The target is an NLP/P60 family protein from Vibrio, and the binder is a nanobody whose residues are numbered sequentially along the chain shown, not by an antibody scheme.

Target sequence: MKHTGTQTLVTLVAVFLLTACASGPENNPRAKVNIKKIDVQLESHVSSKKTDELFHFYKIWHKTPYRYGGTTHKGVDCSGFVQIAFAQLFHQSIPRTTHLQSHIGTPIDYDDRQYGDLVFFKTGFNTLHVGFYLEDNSFMHASSSKGVIISRMDSPYWADTFWQVRRVN

Starting nanobody, the first template: QVQLVQSGGGLVQAGGSLRLSCAASVRISSLLSMGWYRQAPGKQRELVADISDNGIIYYADSGKGRFTISRDNAKNTVYLQMNRLKPEDTAVYYCHADIDGSSGNIAWGQGTQVTVSS

Here is the predicted structure of the unmutated complex.
Amino acid sequence: MKHTGTQTLVTLVAVFLLTACASGPENNPRAKVNIKKIDVQLESHVSSKKTDELFHFYKIWHKTPYRYGGTTHKGVDCSGFVQIAFAQLFHQSIPRTTHLQSHIGTPIDYDDRQYGDLVFFKTGFNTLHVGFYLEDNSFMHASSSKGVIISRMDSPYWADTFWQVRRVN
Amino acid sequence: QVQLVQSGGGLVQAGGSLRLSCAASVRISSLLSMGWYRQAPGKQRELVADISDNGIIYYADSGKGRFTISRDNAKNTVYLQMNRLKPEDTAVYYCHADIDGSSGNIAWGQGTQVTVSS
Repeated sequence: MKHTGTQTLVTLVAVFLLTACASGPENNPRAKVNIKKIDVQLESHVSSKKTDELFHFYKIWHKTPYRYGGTTHKGVDCSGFVQIAFAQLFHQSIPRTTHLQSHIGTPIDYDDRQYGDLVFFKTGFNTLHVGFYLEDNSFMHASSSKGVIISRMDSPYWADTFWQVRRVN
Repeated sequence: QVQLVQSGGGLVQAGGSLRLSCAASVRISSLLSMGWYRQAPGKQRELVADISDNGIIYYADSGKGRFTISRDNAKNTVYLQMNRLKPEDTAVYYCHADIDGSSGNIAWGQGTQVTVSS
């Protein structure tokens, strides 16, 4: 990703930060996940066809609420969402539940994770969570509190609950 | 409590076919998925096929192209059609139903022996 984007953002954001005399509630870029910035970074690292498919998929599913047992735009659970993503993005079928998904494919060392790898977390007593890896420590999943979002694996909560990475094919 | 009753195993020559059935004590539309594991002598239990409540089907590589999973909601039954059977398919086949996606709450059938002679 163009880290010059940070310097470019500082230059262009100097315009924003100077106009951030705008004390509006959302002048803190860290308070919002920058979907457009993520989309641009993903586009630059993946072929234009694959990046377009991922971007389109996320635009459709973003903020879909979490619903236990859900597999539709009205609500998804974590494994149902990942199952849908694998069918639509990777043209692969995976099993329905997080427990089943945690046993397929090949175990992958954390540092060898790649786009499309399944990432698993232990989020409570006998409770598993799943998403799929993107890049730059980011993964896409259905969050129980926020619906379908992109989160960071190195954030305190996800780093603390991390379990394993698995690669299908 | 979900109870699963299996039928349909047996002895068959290599190249033959068998159909396994698994009837559930509840409406299968209320379950997240159903499918089969198998366990050959001296080996760990492995997932063979899974059919999800939304209709997505998973096959393990060992049976892909030869096995077909299907469901009949009116009969609360899931089927595994196994064609072109090989001696390596010899195992006890266990039907499973996933009730709770995150916690591993799984119901199991009693097991059905499938034996494929060379």

Every structure and outcome here is computed by a structure prediction model, and none has been checked by experiment.

The first variant carries two replacements, L32P in CDR1 and G101Y in CDR3. In the template, L32 packs against target R96 and T97, while G101 offers only a backbone hydrogen bond to target Y68. Binding with L32P and G101Y is predicted to improve, and both are carried forward. P32 now makes only slight contact with R96 and T97, but Y101 lies against target Y68, G69 and R96 and adds backbone hydrogen bonds to T98. A likely reason is the broad aromatic surface that glycine lacked, though the pair was not separated.

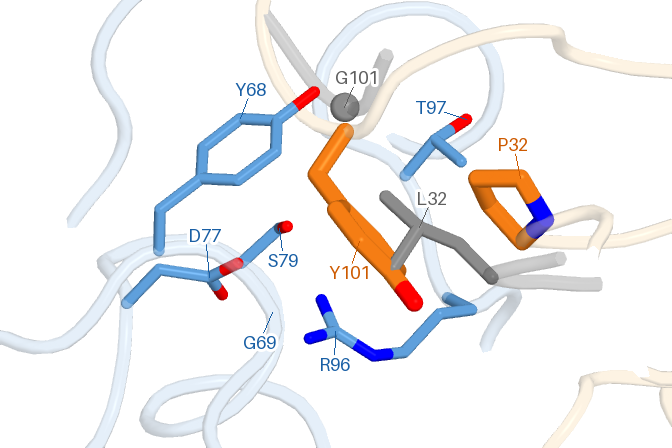
L32P and G101Y beside target residues Y68, R96 and T97, with the old side chains in gray, the new ones in orange and the target in blue. In every panel, a dashed line is a polar contact in that particular model; the text goes by what most predictions agree on, which may be fewer bonds.

Next comes S52G, a single replacement in CDR2. S52 packs on target R96. The replacement is evaluated for its effect on binding, and the predicted call is favorable, so G52 joins the template. The contact with R96 all but disappears, so the listed contacts do not explain the gain; perhaps a smaller residue simply fits better here.

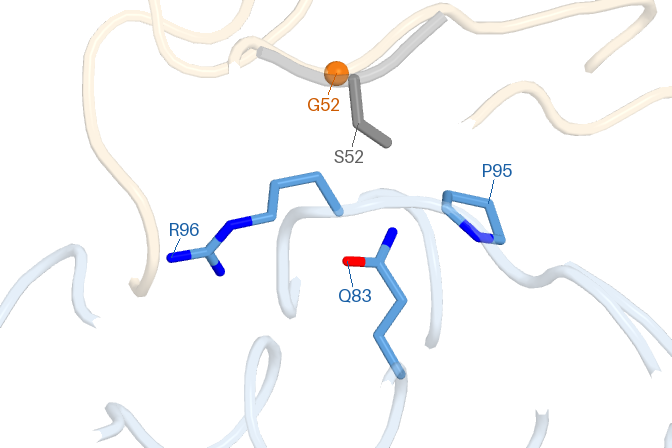
S52G beside target residues Q83, P95 and R96.

Y101W then exchanges one large aromatic for another in CDR3. Y101 packs on target Y68, G69 and R96, and its backbone bonds to Y68 and T98. Verdict: a predicted loss, and the template keeps Y101. W101 retains the packing but gives up one of the backbone hydrogen bonds to T98. The bulkier ring may sit less comfortably in the same space.

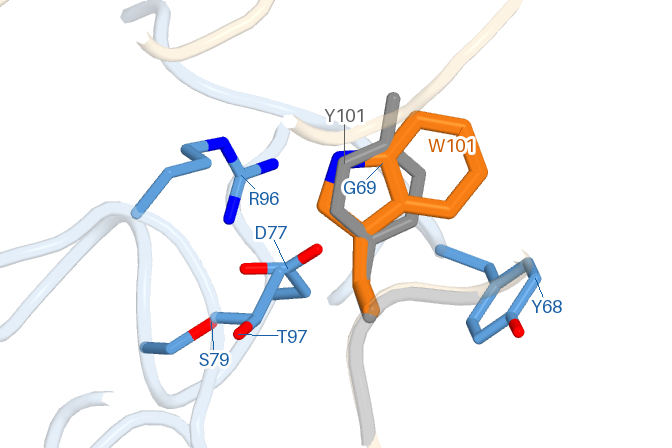
Y101W beside target residues Y68, G69, R96 and T97.

The next variant pairs D53N in CDR2 with D98R in CDR3. D53 forms a salt bridge with target R96; D98 hydrogen-bonds to target T97 and packs on T97 and L100. With both replacements engineered in, the model expects the target to find a looser partner, and neither is kept. N53 hardly meets R96, while R98 gains contacts with H99 as I106 loses its own. Losing the negative charge opposite R96 is a plausible cost, but D98R may share the blame.

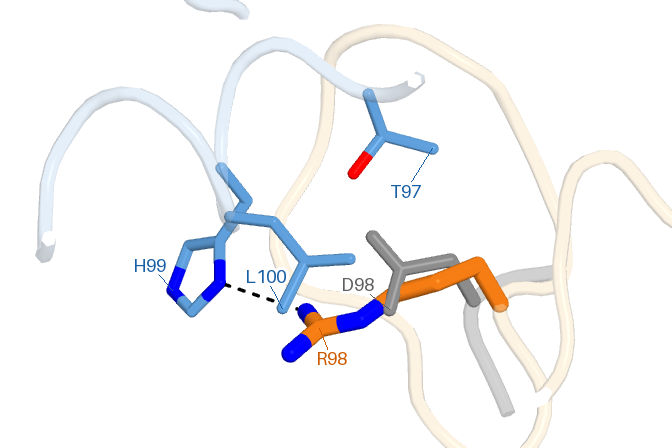
D98R beside target residues T97, H99 and L100.

G52V returns to the CDR2 position where glycine only brushes target R96. Binding with G52V is predicted to worsen severely, so G52 stays. The model no longer places the binder reliably, which leaves no new contacts to interpret. The added bulk is the likely problem.

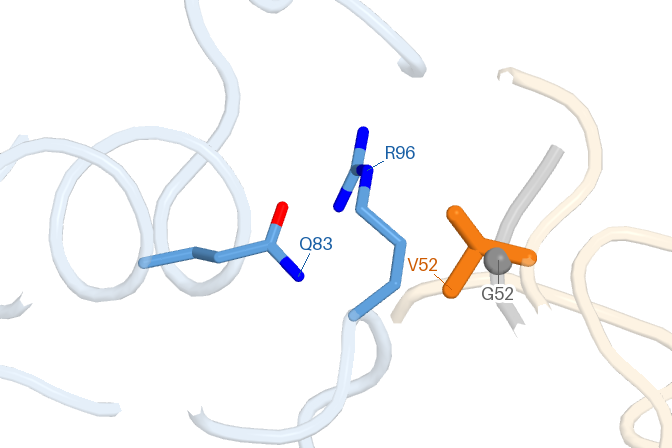
G52V beside target residues Q83 and R96.

Y58E in CDR2 and D98L in CDR3 arrive together. Y58 packs on target I94, P95 and I104, a largely greasy patch; D98 hydrogen-bonds to T97 and packs on T97 and L100. The pair is evaluated for its effect on binding, and the predicted call is strongly unfavorable. The template is unchanged. Again no dependable placement emerges. A charged glutamate is a poor match for that patch, and leucine cannot replace the hydrogen bond to T97, but the two effects cannot be told apart.

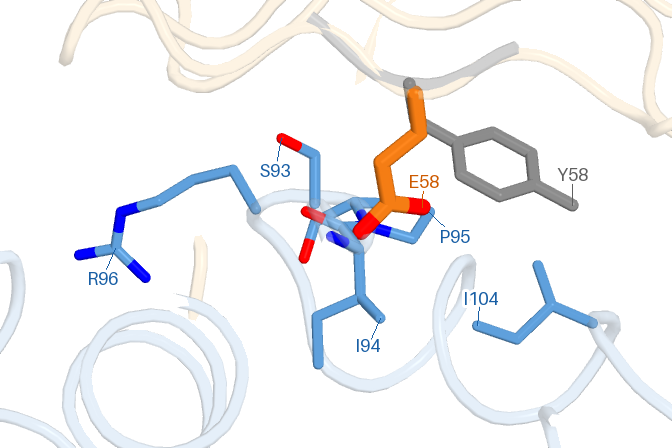
Y58E, laid onto the template's pose, beside target residues I94, P95 and I104.

Another pair follows: I56V in CDR2, where I56 packs on target Q83, and H96F in CDR3, where H96 packs on target L100. Verdict: a predicted gain, and both replacements enter the template. V56 and F96 keep the same partners. Elsewhere, D50 gains a hydrogen bond to the backbone of target R96 and D100 gains one to Y68, while D98 no longer packs on L100. Phenylalanine is less polar than histidine and may suit L100 better, although I56V could also contribute.

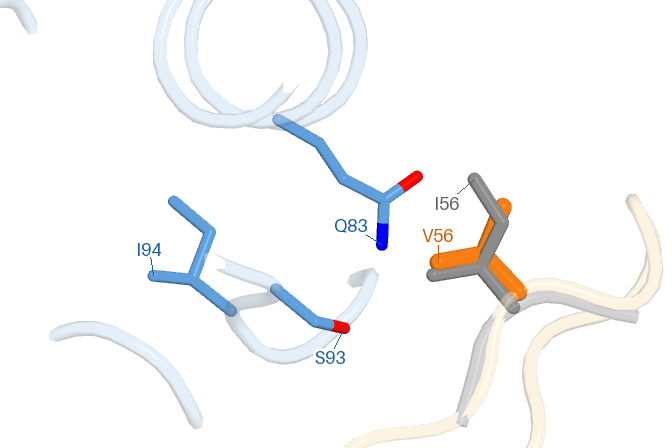
I56V beside target residues Q83, S93 and I94.

Y58G and D98F change the same two positions as the earlier Y58E and D98L. Y58 still covers target I94, P95 and I104, and D98 still hydrogen-bonds to T97. If both replacements are engineered in, the target is predicted to find a far looser partner; the template stands. The binder's placement is unreliable once more. Glycine removes the whole aromatic side chain and phenylalanine removes a polar, charged one, so either could do harm.

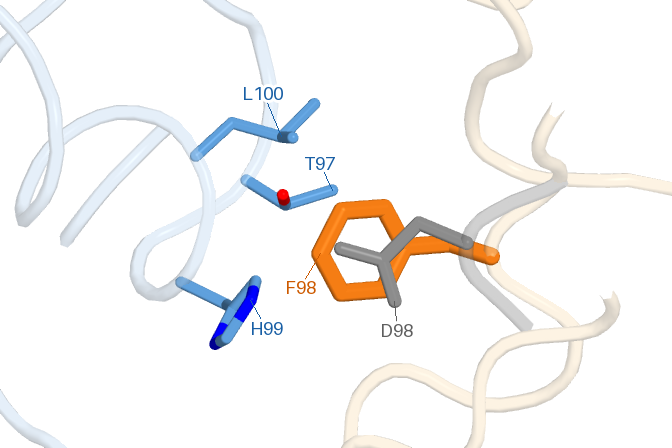
D98F, laid onto the template's pose, beside target residues T97, H99 and L100.

P32Y tests CDR1 alone. P32 grazes target R96 and T97 without much contact. Binding with P32Y is predicted to worsen, so proline remains. Y32 turns to target Y68 and packs there, yet this extra aromatic contact does not pay. The contacts do not show why; a large side chain may crowd the neighboring loops.

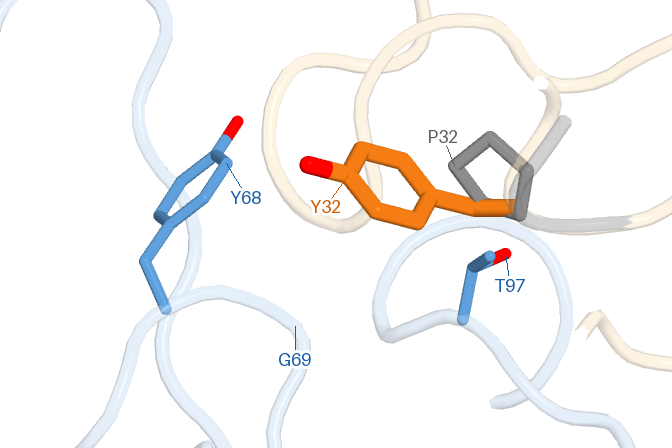
P32Y beside target residues Y68, G69 and T97.

G52K in CDR2 is combined with Y101H in CDR3. G52 lies close to target R96 with little contact, and Y101 packs on Y68, G69 and R96 while its backbone bonds to T98. The pair is evaluated, and the predicted call is heavily unfavorable; neither replacement is kept. The model offers no trustworthy placement. Lysine brings both bulk and a positive charge near the positive R96, a likely liability, but Y101H is not cleared.

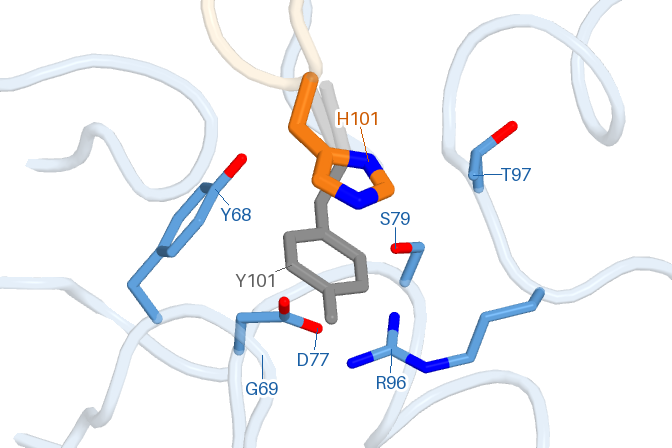
Y101H beside target residues Y68, G69, R96 and T97.

S33L in CDR1 is paired with Y101F in CDR3. S33 makes only light contact with target R96, T97 and L100, whereas Y101 is the aromatic anchor just described. Verdict: a large predicted loss, with the template unchanged. L33 now packs on P95, R96, T97 and L100, and F101 keeps its tyrosine-like packing. Meanwhile, D50 loses its hydrogen bond to the backbone of R96 and its packing on L100. The larger leucine may be displacing D50, a trade of polar contact for greasy contact.

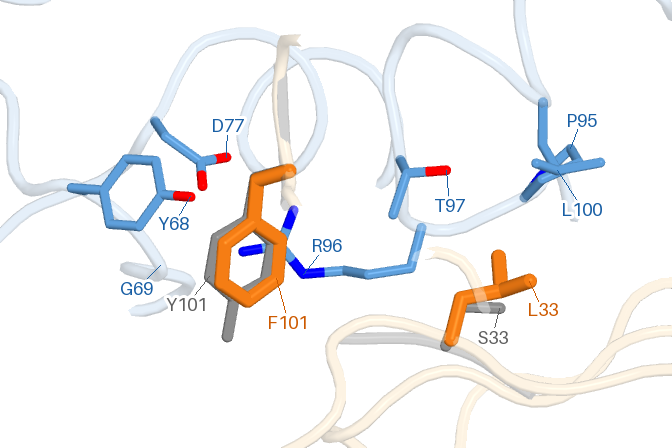
S33L and Y101F beside target residues Y68, P95, R96 and L100.

S102E changes CDR3 alone. S102 forms a paired backbone hydrogen bond with target L128. If S102E is engineered into this binder, the target is predicted to find an essentially unchanged partner, and S102 is retained. E102 keeps the L128 pairing, adds a hydrogen bond to target Y66 and packs on Y68. Why these additions bring no benefit is not evident from the contacts.

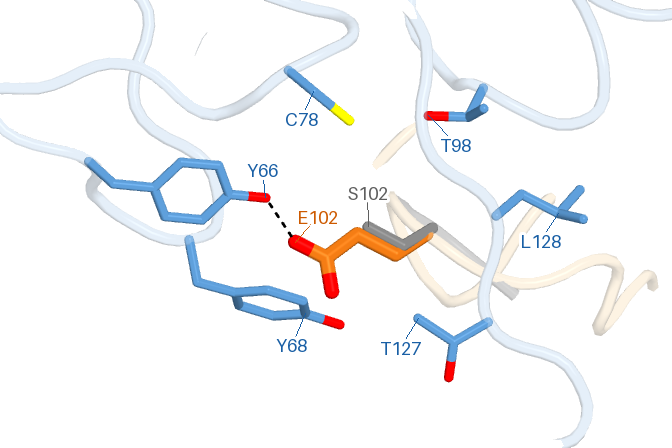
S102E beside target residues Y66, Y68 and L128.

Y101F returns, now with S102N beside it in CDR3. Y101 packs on target Y68, G69 and R96, and S102 holds its backbone pairing with L128. Binding with the two replacements is predicted to hold about level, and the template stays as it is. F101 preserves the packing, and N102 adds hydrogen bonds to Y66 and T98. The aromatic ring seems to matter more than the tyrosine hydroxyl, and the earlier failure with Y101F therefore points more toward S33L.

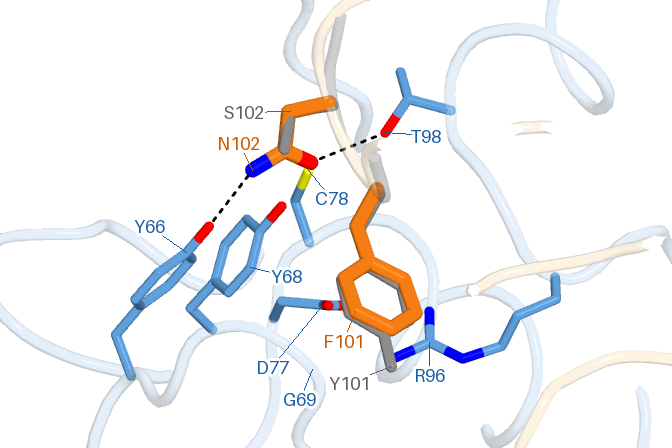
Y101F and S102N beside target residues Y66, Y68, R96 and T98.

D53Q and Y58L are both in CDR2. D53 forms the salt bridge with target R96, and Y58 covers I94, P95 and I104. The pair is evaluated for its effect on binding, and the predicted call is severely unfavorable; both original residues stay. Q53 finds no steady partner, L58 reaches only S93 and P95, and D50 loses its contacts with P95 and the backbone of R96. Loss of charge and loss of the aromatic ring are both reasonable suspects.

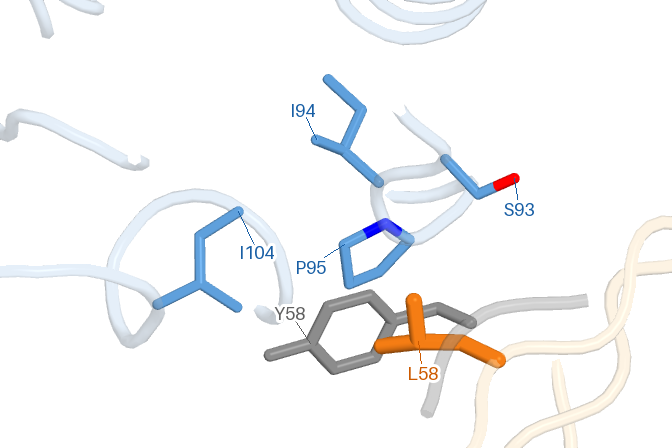
Y58L beside target residues S93, I94, P95 and I104.

V56L in CDR2 is joined by Y101G in CDR3, which restores the starting glycine. V56 packs on target Q83, and Y101 covers Y68, G69 and R96. Verdict: a predicted loss, with no change to the template. L56 still packs on Q83, but G101 retains only backbone bonds, to T98 and H99. Losing the aromatic surface is the likelier cause, although V56L remains a possible contributor.

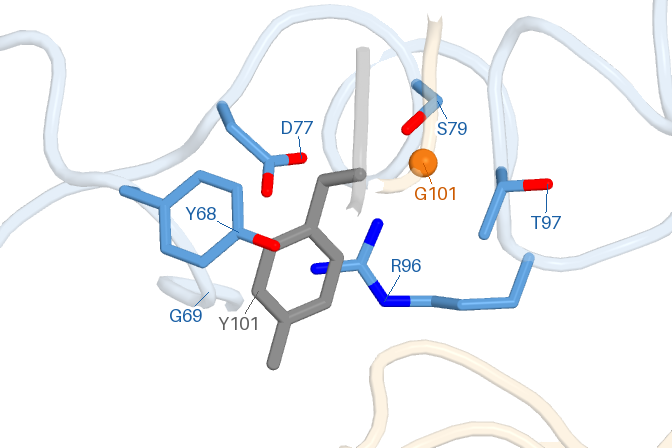
Y101G beside target residues Y68, G69, R96 and T97.

Y58G appears again, this time with S102A in CDR3. Y58 packs on target I94, P95 and I104; S102 pairs with L128 through its backbone. If these are engineered in, the target is predicted to find a looser partner, and neither is adopted. A102 keeps the L128 pairing, but G58 has no steady contact, and D50 and I57 lose hydrogen bonds. The missing aromatic side chain at 58 is the more likely cause.

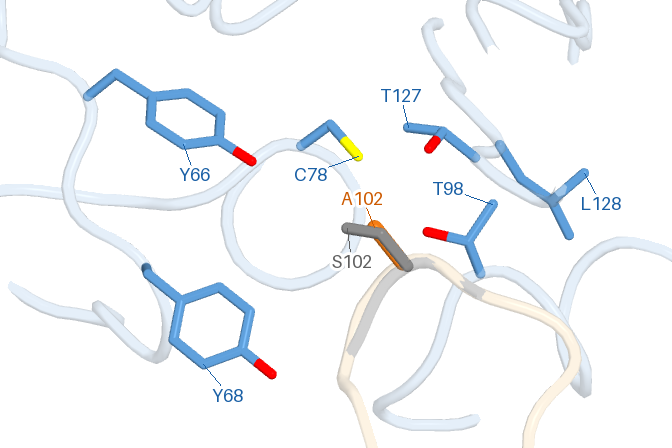
S102A beside target residues Y66, T127 and L128.

S33G in CDR1 is paired with F96H in CDR3, which restores the starting histidine. S33 lightly touches target R96, T97 and L100, and F96 packs on L100. Binding with this pair is predicted to worsen, so S33 and F96 remain. G33 loses its contact, H96 still packs on L100, and D100 drops its hydrogen bond to Y68. The more polar histidine may suit L100 less well, but S33G is an equal suspect.

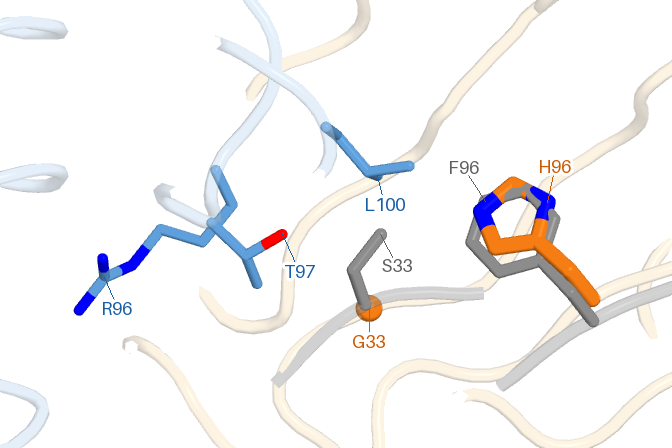
S33G and F96H beside target residues R96, T97 and L100.

G52Y places an aromatic at the CDR2 position where glycine skims target R96. The replacement is evaluated alone, and the predicted call is strongly unfavorable; G52 is kept. The model again fails to settle on a placement. As with valine, size is the probable obstacle.

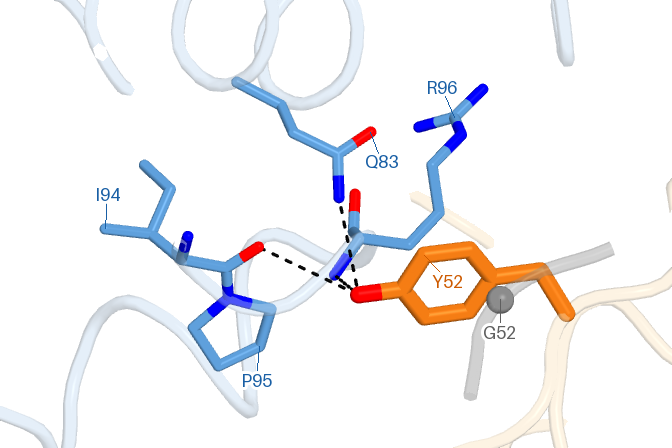
G52Y beside target residues Q83, P95 and R96.

The overall best is therefore the template carrying L32P, S52G, I56V, H96F and G101Y, predicted to be far better than the starting nanobody.

Final nanobody: QVQLVQSGGGLVQAGGSLRLSCAASVRISSLPSMGWYRQAPGKQRELVADIGDNGVIYYADSGKGRFTISRDNAKNTVYLQMNRLKPEDTAVYYCFADIDYSSGNIAWGQGTQVTVSS

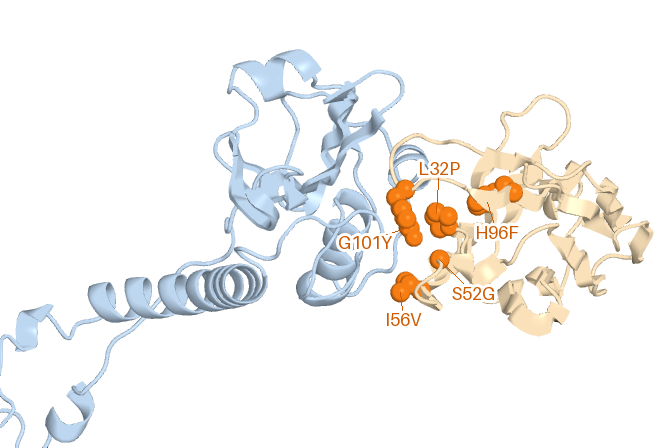
The whole final complex, with the target in pale blue, the binder in pale orange and the side chains that differ from the start as orange spheres.

For this target, the predictions favor a binder that surrounds R96 with acid and aromatic surface. D53 supplies the salt bridge and D50 a hydrogen bond to the R96 backbone; both variants that neutralize D53 fare worse, though each carries a second replacement. Position 101 favors a flat aromatic over Y68, G69 and R96: tyrosine serves well, phenylalanine seems tolerable, and tryptophan is worse on its own.

Y58 appears to need its large aromatic side chain against I94, P95 and I104, since glutamate, glycine and leucine all accompany losses, always in pairs. D98, beside T97, is likewise best left acidic, with the same caveat. L100 calls for greasy neighbors: Y37 and L47, neither of them varied, and F96.

Position 52 gives the clearest warning: keep it glycine, because valine and tyrosine each do severe predicted harm alone. Proline is preferred to tyrosine at 32, and serine is the safe choice at 33. Position 102 is more forgiving, as its backbone pairing with L128 survives every replacement tried. Finally, added contacts are not a reliable guide: P32Y and S102E both gain some, and neither is predicted to bind better.